Mutations in a minibinder against a histone H3 lysine 27 demethylase

Target, a histone H3 trimethyl-lysine 27 demethylase: PPHTPTPTLSPPHPAPLLSPLLVPCPCVRPAPRPRRALALGCGREGEERREREREGGGGGPASPCVANASLLSSLLLSSLPSRSRLFGFLRLHEDGARTKALLLKAVRCYESLILKAEGKVESDFFCQLGHFNLLLEDYPKALSAYQRYYSLQSDYWKNAAFLYGLGLVYFHYNAFQWAIKAFQEALYVDPSFCRAKEIHLRLGLMFKVNTDYESSLKHFQLALIDCNPCTLSNAEIQFHIAHLYEIQRKYHSAKEAYEQLLQIENLPAQVKATVLQQLGM

Starting binder, a helical miniprotein of 64 residues: GLREEYDSLDPEEQAEFIREAREQAYDEFDALYDLSDDDDPELREEITELAEAAFELIDDIENQ

A model of the two together, with the target as the first chain:
């Protein structure tokens, strides 16, 4: 796909509340209200569901992501290894190809349902469609779906997963001003968001490009604390921290950080080679 | 994600986790069926295939 610096659709104008330049993205409200069960394996579990509905908004203590996202999106996200490529969503070998086939089928189903329903579709469907296309790395379709969600959902700004997905789209298009704001609002709405580590990583990278080295360092450090999956290893994040010291001409701190990196067991060979080069070795 | 979360639970909590996942899957696919139309069997079959894939993923978690 082309990486166009300007998306086909203009970024929306900011909402007035909390983040004036917030731009909506996908997901997480509780699933649509229950309807009749599918023919697949019906059970008698409705009674216990009533008690869970009271707690569903923030997720139960044991399963926060399930309560806040479409199950299909959650299942597809959990079947993808965290070590996939840029943006970290899809691996195309082994289970990645199977997952890609399922995502393509889901997008086709959702697009057909949206056309057939002629405007009766709840806004969450566009949010979910945005997620599926984002996982497929079809950024134009993801952005289009997210824009539809934004226009239909008045409280889009409370949806951390939506803000996260939109931030990823803007990051892809190098629209860092918009990406930073989306990511910052996602963390404001849900500081424990399941992808907070990835958000901090990307904020660190963008602030580094914007020469805001204090904010960049802060976010890289926050990323190191978080144990959730991320597209870069902790060693790669630590390399970025060392490089931040170097470009600020804090050479003592940079040397110390690079030397500390070399002590890491199983350091990736490319990182090790780059560190040795920076140390003049 | 879901697999790591499941593995951290005791057996009673694991059974509840699977029950909730199945109920959410039923609710989501029922909503998709409600939006579909009886005169589009290809779309309904695609929704059914998605549902089967989703339940298979849930079963994979339970059987690990």
């Amino acid at each position: 796909p082309p990486h166009t610096p300007t998306p086909t659709l203009s970024p929306p104008h900011p909402a007035p509340l909390l983040s004036p330049l917030l731009v909506p993205c996908p997901c997480v409200r509780p699933a649509p209200r229950p309807r009749r069960a599918l023919a697949l394996g019906c059970g008698r579990e409705g009674e216990e569901r009533r008690e869970r509905e009271r707690e569903g908004g923030g997720g139960g203590p044991a399963s926060p992501c399930v309560a806040n996202a479409s199950l299909l999106s959650s299942l597809l996200l959990s079947s993808l290894p965290s070590r996939s490529r840029l943006f970290g969503f899809l691996r195309l070998h082994e289970d990645g190809a199977r997952t890609k086939a399922l995502l393509l089928k889901a997008v086709r189903c959702y697009e057909s349902l949206i056309l057939k329903a002629e405007g009766k579709v709840e806004s969450d469907f566009f949010c979910q469609l945005g997620h599926f296309n984002l996982l497929l790395e079809d950024y134009p379709k993801a952005l289009s779906a997210y824009q539809r969600y934004y226009s239909l959902q008045s409280d889009y700004w409370k949806n951390a997963a939506f803000l996260y997905g939109l931030g990823l789209v803007y990051f892809h298009y190098n629209a860092f001003q918009w990406a930073i704001k989306a990511f910052q609002e996602a963390l404001y709405v849900d500081p424990s968001f399941c992808r907070a580590k990835e958000i901090h990583l990307r904020l660190g990278l963008m602030f580094k490009v914007n020469t805001d080295y204090e904010s960049s360092l802060k976010h890289f450090q926050l990323a190191l604390i978080d144990c959730n999956p991320c597209t870069l290893s902790n060693a790669e994040i630590q390399f970025h921290i060392a490089h931040l010291y170097e470009i600020q001409r804090k050479y003592h701190s940079a040397k110390e950080a690079y030397e500390q990196l070399l002590q890491i067991e199983n350091l990736p060979a490319q990182v090790k080679a780059t560190v040795l080069q920076q140390l003049g070795m | 994600g879901l697999r790591e979360e499941y593995d951290s639970l005791d057996p009673e909590e694991q059974a509840e986790f699977i029950r909730e996942a199945r109920e959410q899957a039923y609710d989501e696919f029922d909503a998709l069926y409600d939006l579909s139309d009886d005169d589009d069997p290809e779309l309904r079959e695609e929704i059914t295939e998605l549902a089967e894939a989703a339940f298979e993923l849930i079963d994979d978690i339970e059987n690990q």

The site on the target was mostly helical. One stretch, from A67 to S79, was rich in leucines, including L71, L72, L75 and L76. Another, from L102 to A117, mixed nonpolar residues with the basic K105, R108 and K116, and F125 also belonged to the site. Every structure and every effect on binding described here was computed, not measured.

Mutant 1. Modelling E28Y in the binder's second helix with L43A in its third suggested poorer binding than for the starting binder. The pair removed an acid and shortened a nonpolar side chain. Neither sequence could be placed reliably on the target, so contacts could not explain the loss. The starting binder remained the working design.

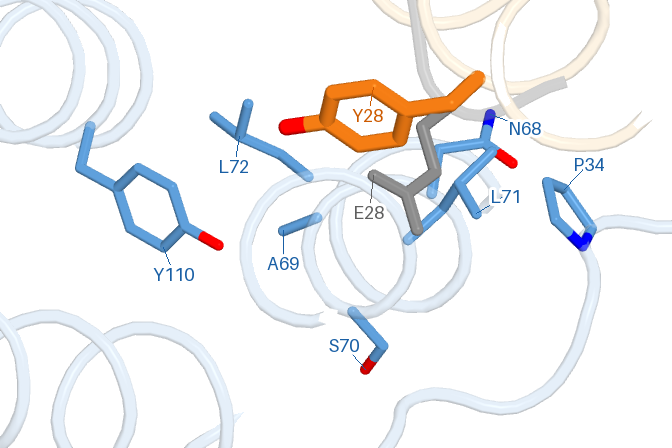
E28Y near target A69, L71 and L72, with the old side chain in gray, the new one in orange and target residues in blue. These views use one predicted model apiece and draw its polar contacts as dashes; the text goes by what most predictions agree on, which may be fewer bonds.

Mutant 2. Here F55M and E56K, neighbors in the third helix, were examined. Predicted binding was essentially unaffected. Trading an aromatic ring for a flexible chain and reversing a charge left the binder's position just as uncertain, and neither mutation was kept.

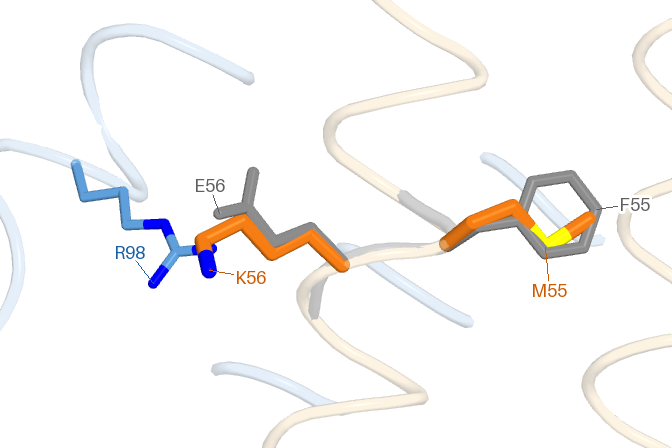
F55M and E56K, shown with target R98.

Mutant 3. L32D and L35T in the second helix, with L57M in the third, were expected to lower affinity. Again there was no trustworthy pose to interpret. Making two leucines polar may have removed surface suited to a leucine-rich site. The set was dropped.

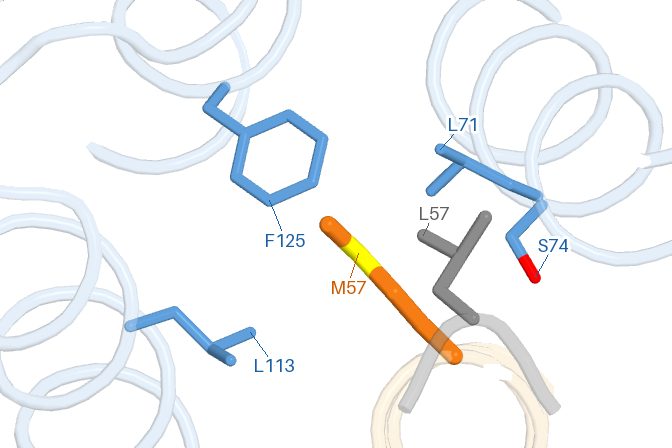
L57M, shown with target L71, S74, L113 and F125.

Mutant 4. According to the prediction, L32Y and L35V made the binder no better or worse at holding the target. A defined pose did emerge. Y32 hydrogen-bonded to target Y110 and lay against Y110, L113 and F125, while V35 rested on target L113. This pointed to a hydrophobic patch within reach of the second helix, but with no clear gain the working design stayed as it was.

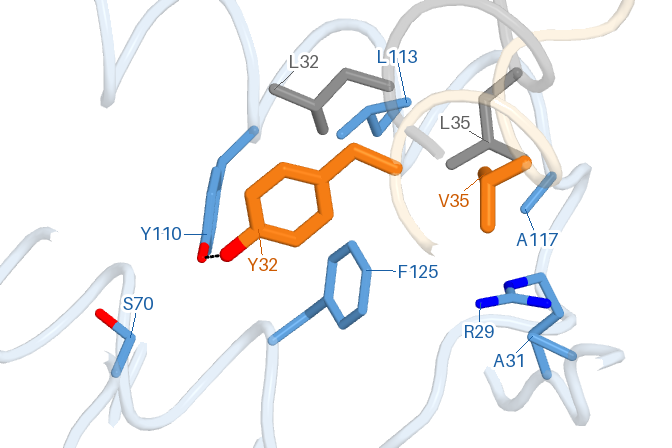
L32Y and L35V with target Y110, L113 and F125.

Mutant 5. Compared with the working design, the binder carrying G1Q at its N-terminus and E28M showed a predicted loss of affinity. Its placement was too uncertain to give a structural reason. Both replacements of E28 had fared worse, hinting that the glutamate mattered, although each came with another mutation. Both mutations were discarded.

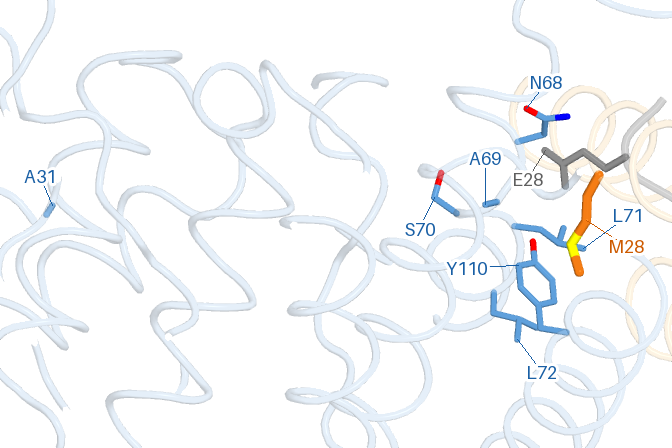
E28M near target N68, A69, L71 and L72.

Mutant 6. Modelling L35I and S36A in the second helix with E46D in the third suggested better binding. The previously unplaced binder now docked in a defined way. I35 packed against target L113 and F125, and the backbone of A36 hydrogen-bonded to target K116. D46 lay against target K105 and C109 and formed salt bridges with K105 and R108. Nonpolar carbon on the hydrophobic patch and a short acid beside two basic residues both made chemical sense, though their shares could not be separated. This became the working design.

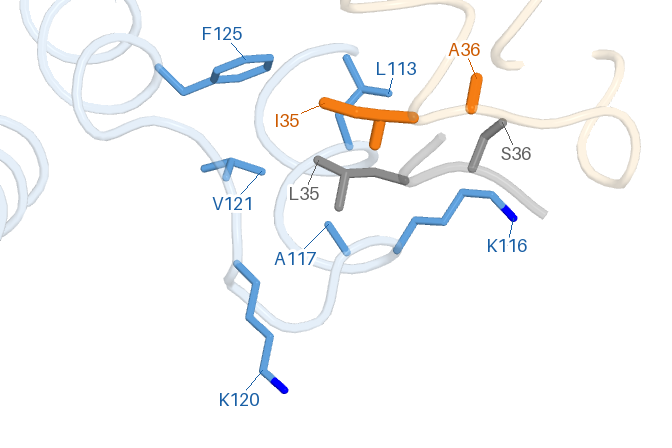
L35I and S36A with target L113, K116 and F125.

Mutant 7. L2F in the first helix and A21M in the second were tested next. Computed binding was enhanced, and the pose shifted. L2 had contacted target S74 and L75, with a backbone hydrogen bond to S78. F2 gave up that bond but spread across target V66, L71, S74, L75 and S78. A21 had only grazed target L71, whereas M21 packed against L75. The larger side chains probably covered the exposed leucines more fully, and both were carried forward.

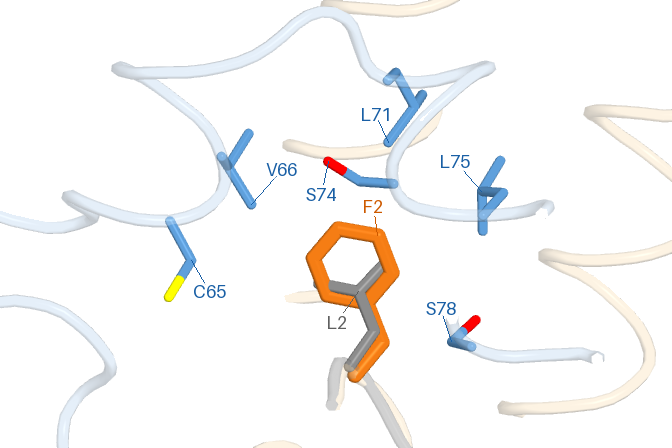
L2F with target V66, L71, S74, L75 and S78.

Mutant 8. I35A, A36K and E49Q were expected to lower affinity sharply. The binder no longer had a dependable pose. I35 had covered target L113 and F125, which alanine would struggle to reach. A36 had lightly touched target L113 and K116, so a lysine there could have brought like charges together. In the third helix, E49 had formed a salt bridge with target K105 that neutral glutamine could not replace. Any of these could have contributed, and none was kept.

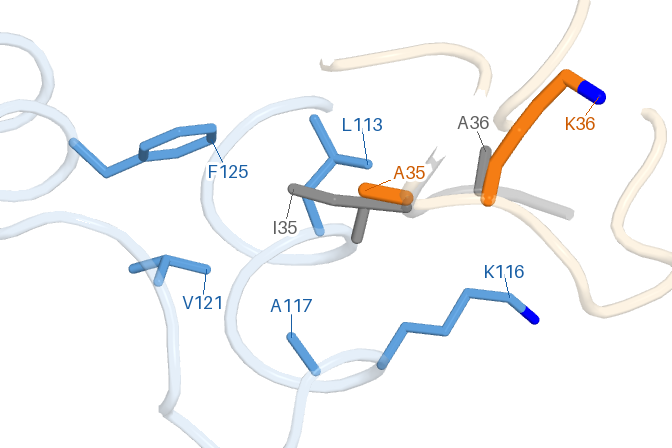
I35A and A36K with target L113, K116 and F125.

Mutant 9. According to the prediction, L9N, Q24N and A53V made the binder worse at holding the target. Loop position 9 had no lasting contact as either residue. In the second helix, Q24 had packed against target L71, but the shorter N24 only brushed N68 and L71. V53, in the third helix, met target L102 as alanine had. The pose moved and the binder's F2 lost target L71, while its E28, D40 and I47 gained contacts. Thinner coverage of L71 may have outweighed those gains. The working design was unchanged.

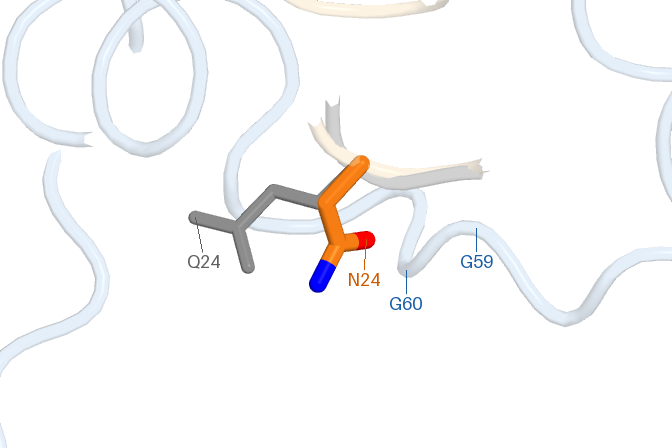
Q24N, shown with target G59 and G60.

Mutant 10. Relative to the working design, the binder carrying D10N, D39Q, E49L and I58Q showed a large predicted loss of affinity. No reliable pose remained. D10 had made no persistent contact, but D39, in the loop before the third helix, had paired with target K116, and E49 with target K105. I58, in the third helix, had rested on target L75. Neutralizing both salt bridges while making a hydrophobic contact polar plausibly explained the collapse. The set was dropped.

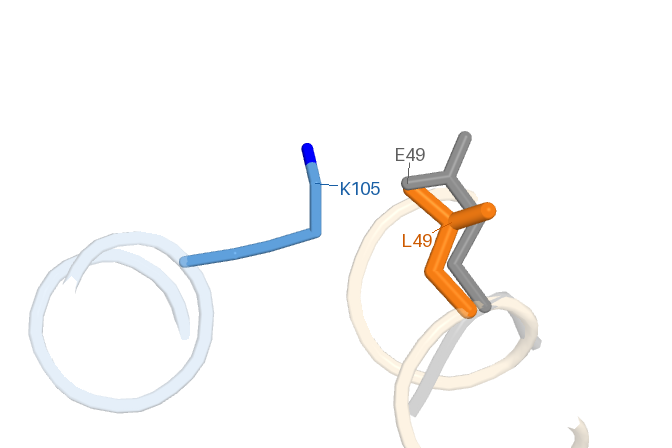
E49L beside target K105.

Mutant 11. Modelling A31G in the second helix with D37G in the following loop suggested better binding. The contacts did not explain it. Position 31 had no stable contact before or after, and G37 lost the glancing contact that D37 had made with target K116. Added backbone freedom may have helped neighboring residues settle. Both glycines entered the working design.

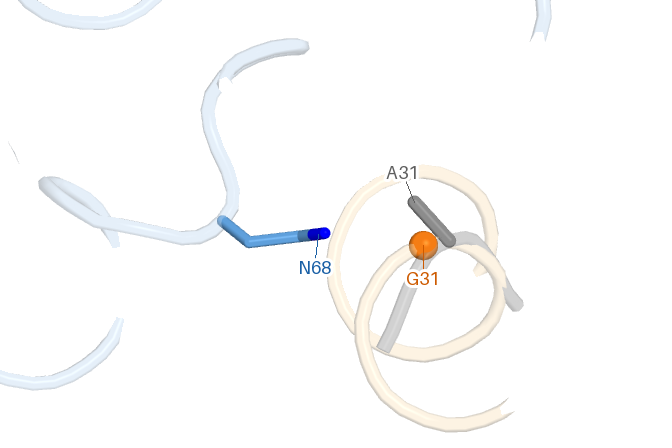
A31G, shown with target N68.

Mutant 12. Three mutations in the third helix, L43R, I47T and A54I, were examined together. Predicted binding was greatly diminished. L43 had nestled against target C109, S112 and L113. R43 kept the latter two and hydrogen-bonded to the S112 backbone, but put its positive charge close to target K116. T47 skimmed target C109 and L113 as I47 had, and I54 packed against target L72 and L75, which A54 had scarcely reached.

The pose shifted, bringing the binder's L57 onto target S79 and its D60 into a salt bridge with target R98. Meanwhile, target K105 lost its salt bridge with D46 and its packing with L50. Repulsion at K116 and the weakened hold on K105 probably outweighed the new contacts, and the mutant was set aside.

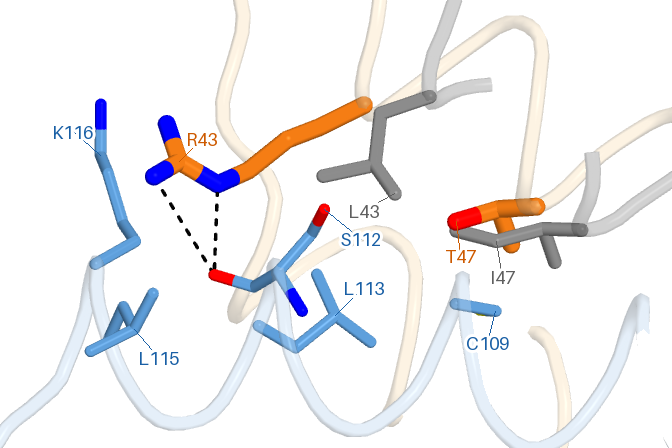
L43R and I47T with target C109, S112, L113 and K116.

Mutant 13. F29R and L32M in the second helix, with A53I and L57V in the third, were expected to raise affinity. F29 had stayed clear of the target, and R29 only brushed its L72. M32 kept leucine's contacts with target Y110, L113 and F125 and added A69 and L72. I53 extended alanine's contact with target L102 to L76, while V57 kept target L75 and exchanged L76 for S79.

In the adjusted pose, the binder's E28 packed against target L72 and hydrogen-bonded to its backbone, and I35 gained target A67 but lost F125. The benefit may have come from M32 and I53 each spanning both stretches of the site. All four mutations were carried forward.

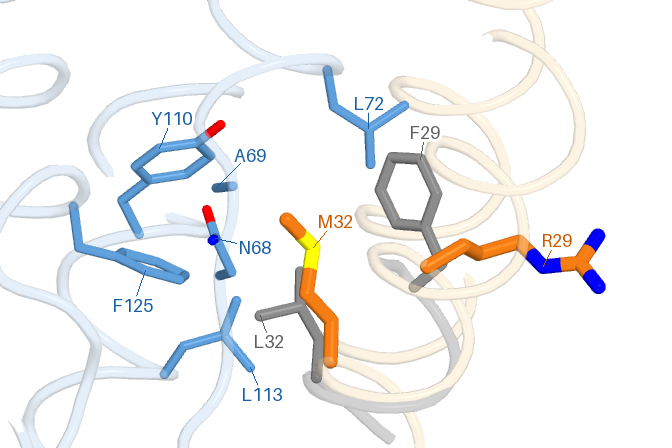
L32M and F29R with target A69, L72, Y110, L113 and F125.

Mutant 14. According to the prediction, D39E and I53W made the binder worse at holding the target. Although still acidic, E39 lost the salt bridge that D39 had made with target K116. W53 added target S79 and L80 to isoleucine's contacts with L76 and L102, but the pose moved. The binder's A36 lost its backbone hydrogen bond to K116 and V57 left S79, while E28 gained a hydrogen bond to the backbone of target S70. The longer acid, the bulky ring or both may have loosened the hold on K116. Neither was kept.

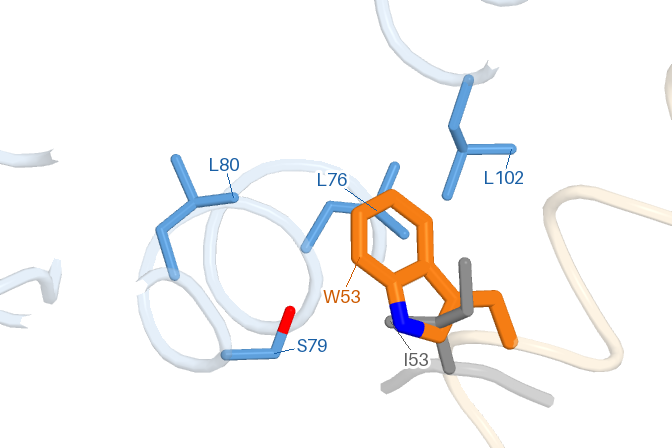
I53W with target L76, S79, L80 and L102.

Mutant 15. Compared with the working design, the binder carrying Y33L and E49D showed essentially no change in predicted affinity. Position 33, in the second helix, had no consistent target contact either way. D49 preserved both the packing and the salt bridge with target K105, suggesting that charge mattered more than length there. A shift in pose took the binder's M32 off target A69 and Y110 without an evident net cost. The working design was retained.

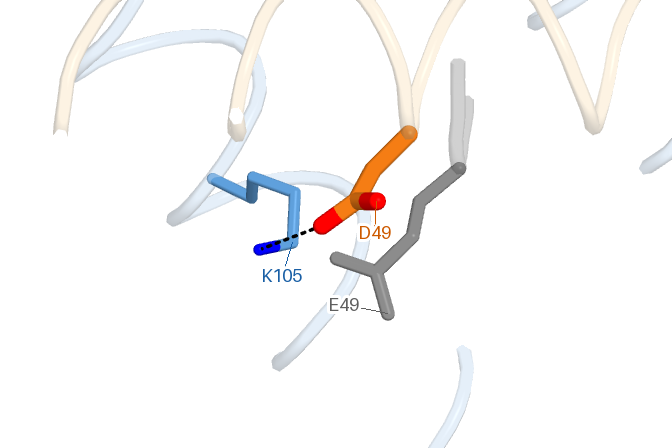
E49D beside target K105.

The best design was mutant 13, which carried L2F, A21M, F29R, A31G, L32M, L35I, S36A, D37G, E46D, A53I and L57V. It was predicted to bind far better than the starting binder, with a confidently modelled interface.

Final sequence: GFREEYDSLDPEEQAEFIREMREQAYDERDGMYDIAGDDDPELREDITELAEIAFEVIDDIENQ

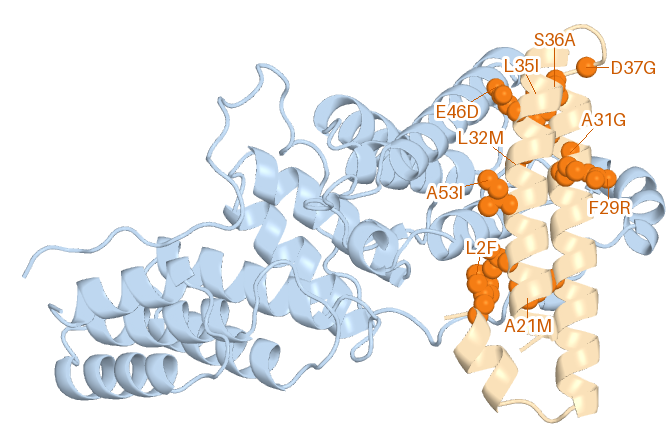
The final complex, with the target in pale blue, the binder in pale orange and side chains that differ from the start as orange spheres.

Overall, the predictions favored broad hydrophobic coverage flanked by acids, although mutations always came in groups, so each preference was an inference. In the final model, the binder's F2, M21 and Q24 covered target L71, while F2, A54, V57 and I58 surrounded target L75. Binder E28 hydrogen-bonded to the backbone of target L71 and L72. Medium-sized nonpolar side chains suited the center: M32, I35 and L43 on the patch around target L113, and L50 and I53 on target L76.

The basic residues favored acidic partners. Binder D46 paired with target K105 and R108, either acid served at position 49 opposite K105, and D39 and D40 met target K116, helped by the A36 backbone. The predictions argued against neutralizing positions 39 or 49, lengthening D39, or placing a positive charge at 36 or 43. Replacing E28 with a hydrophobic residue, making 32, 35 or 58 small or polar, and putting tryptophan at 53 also accompanied poorer predicted binding.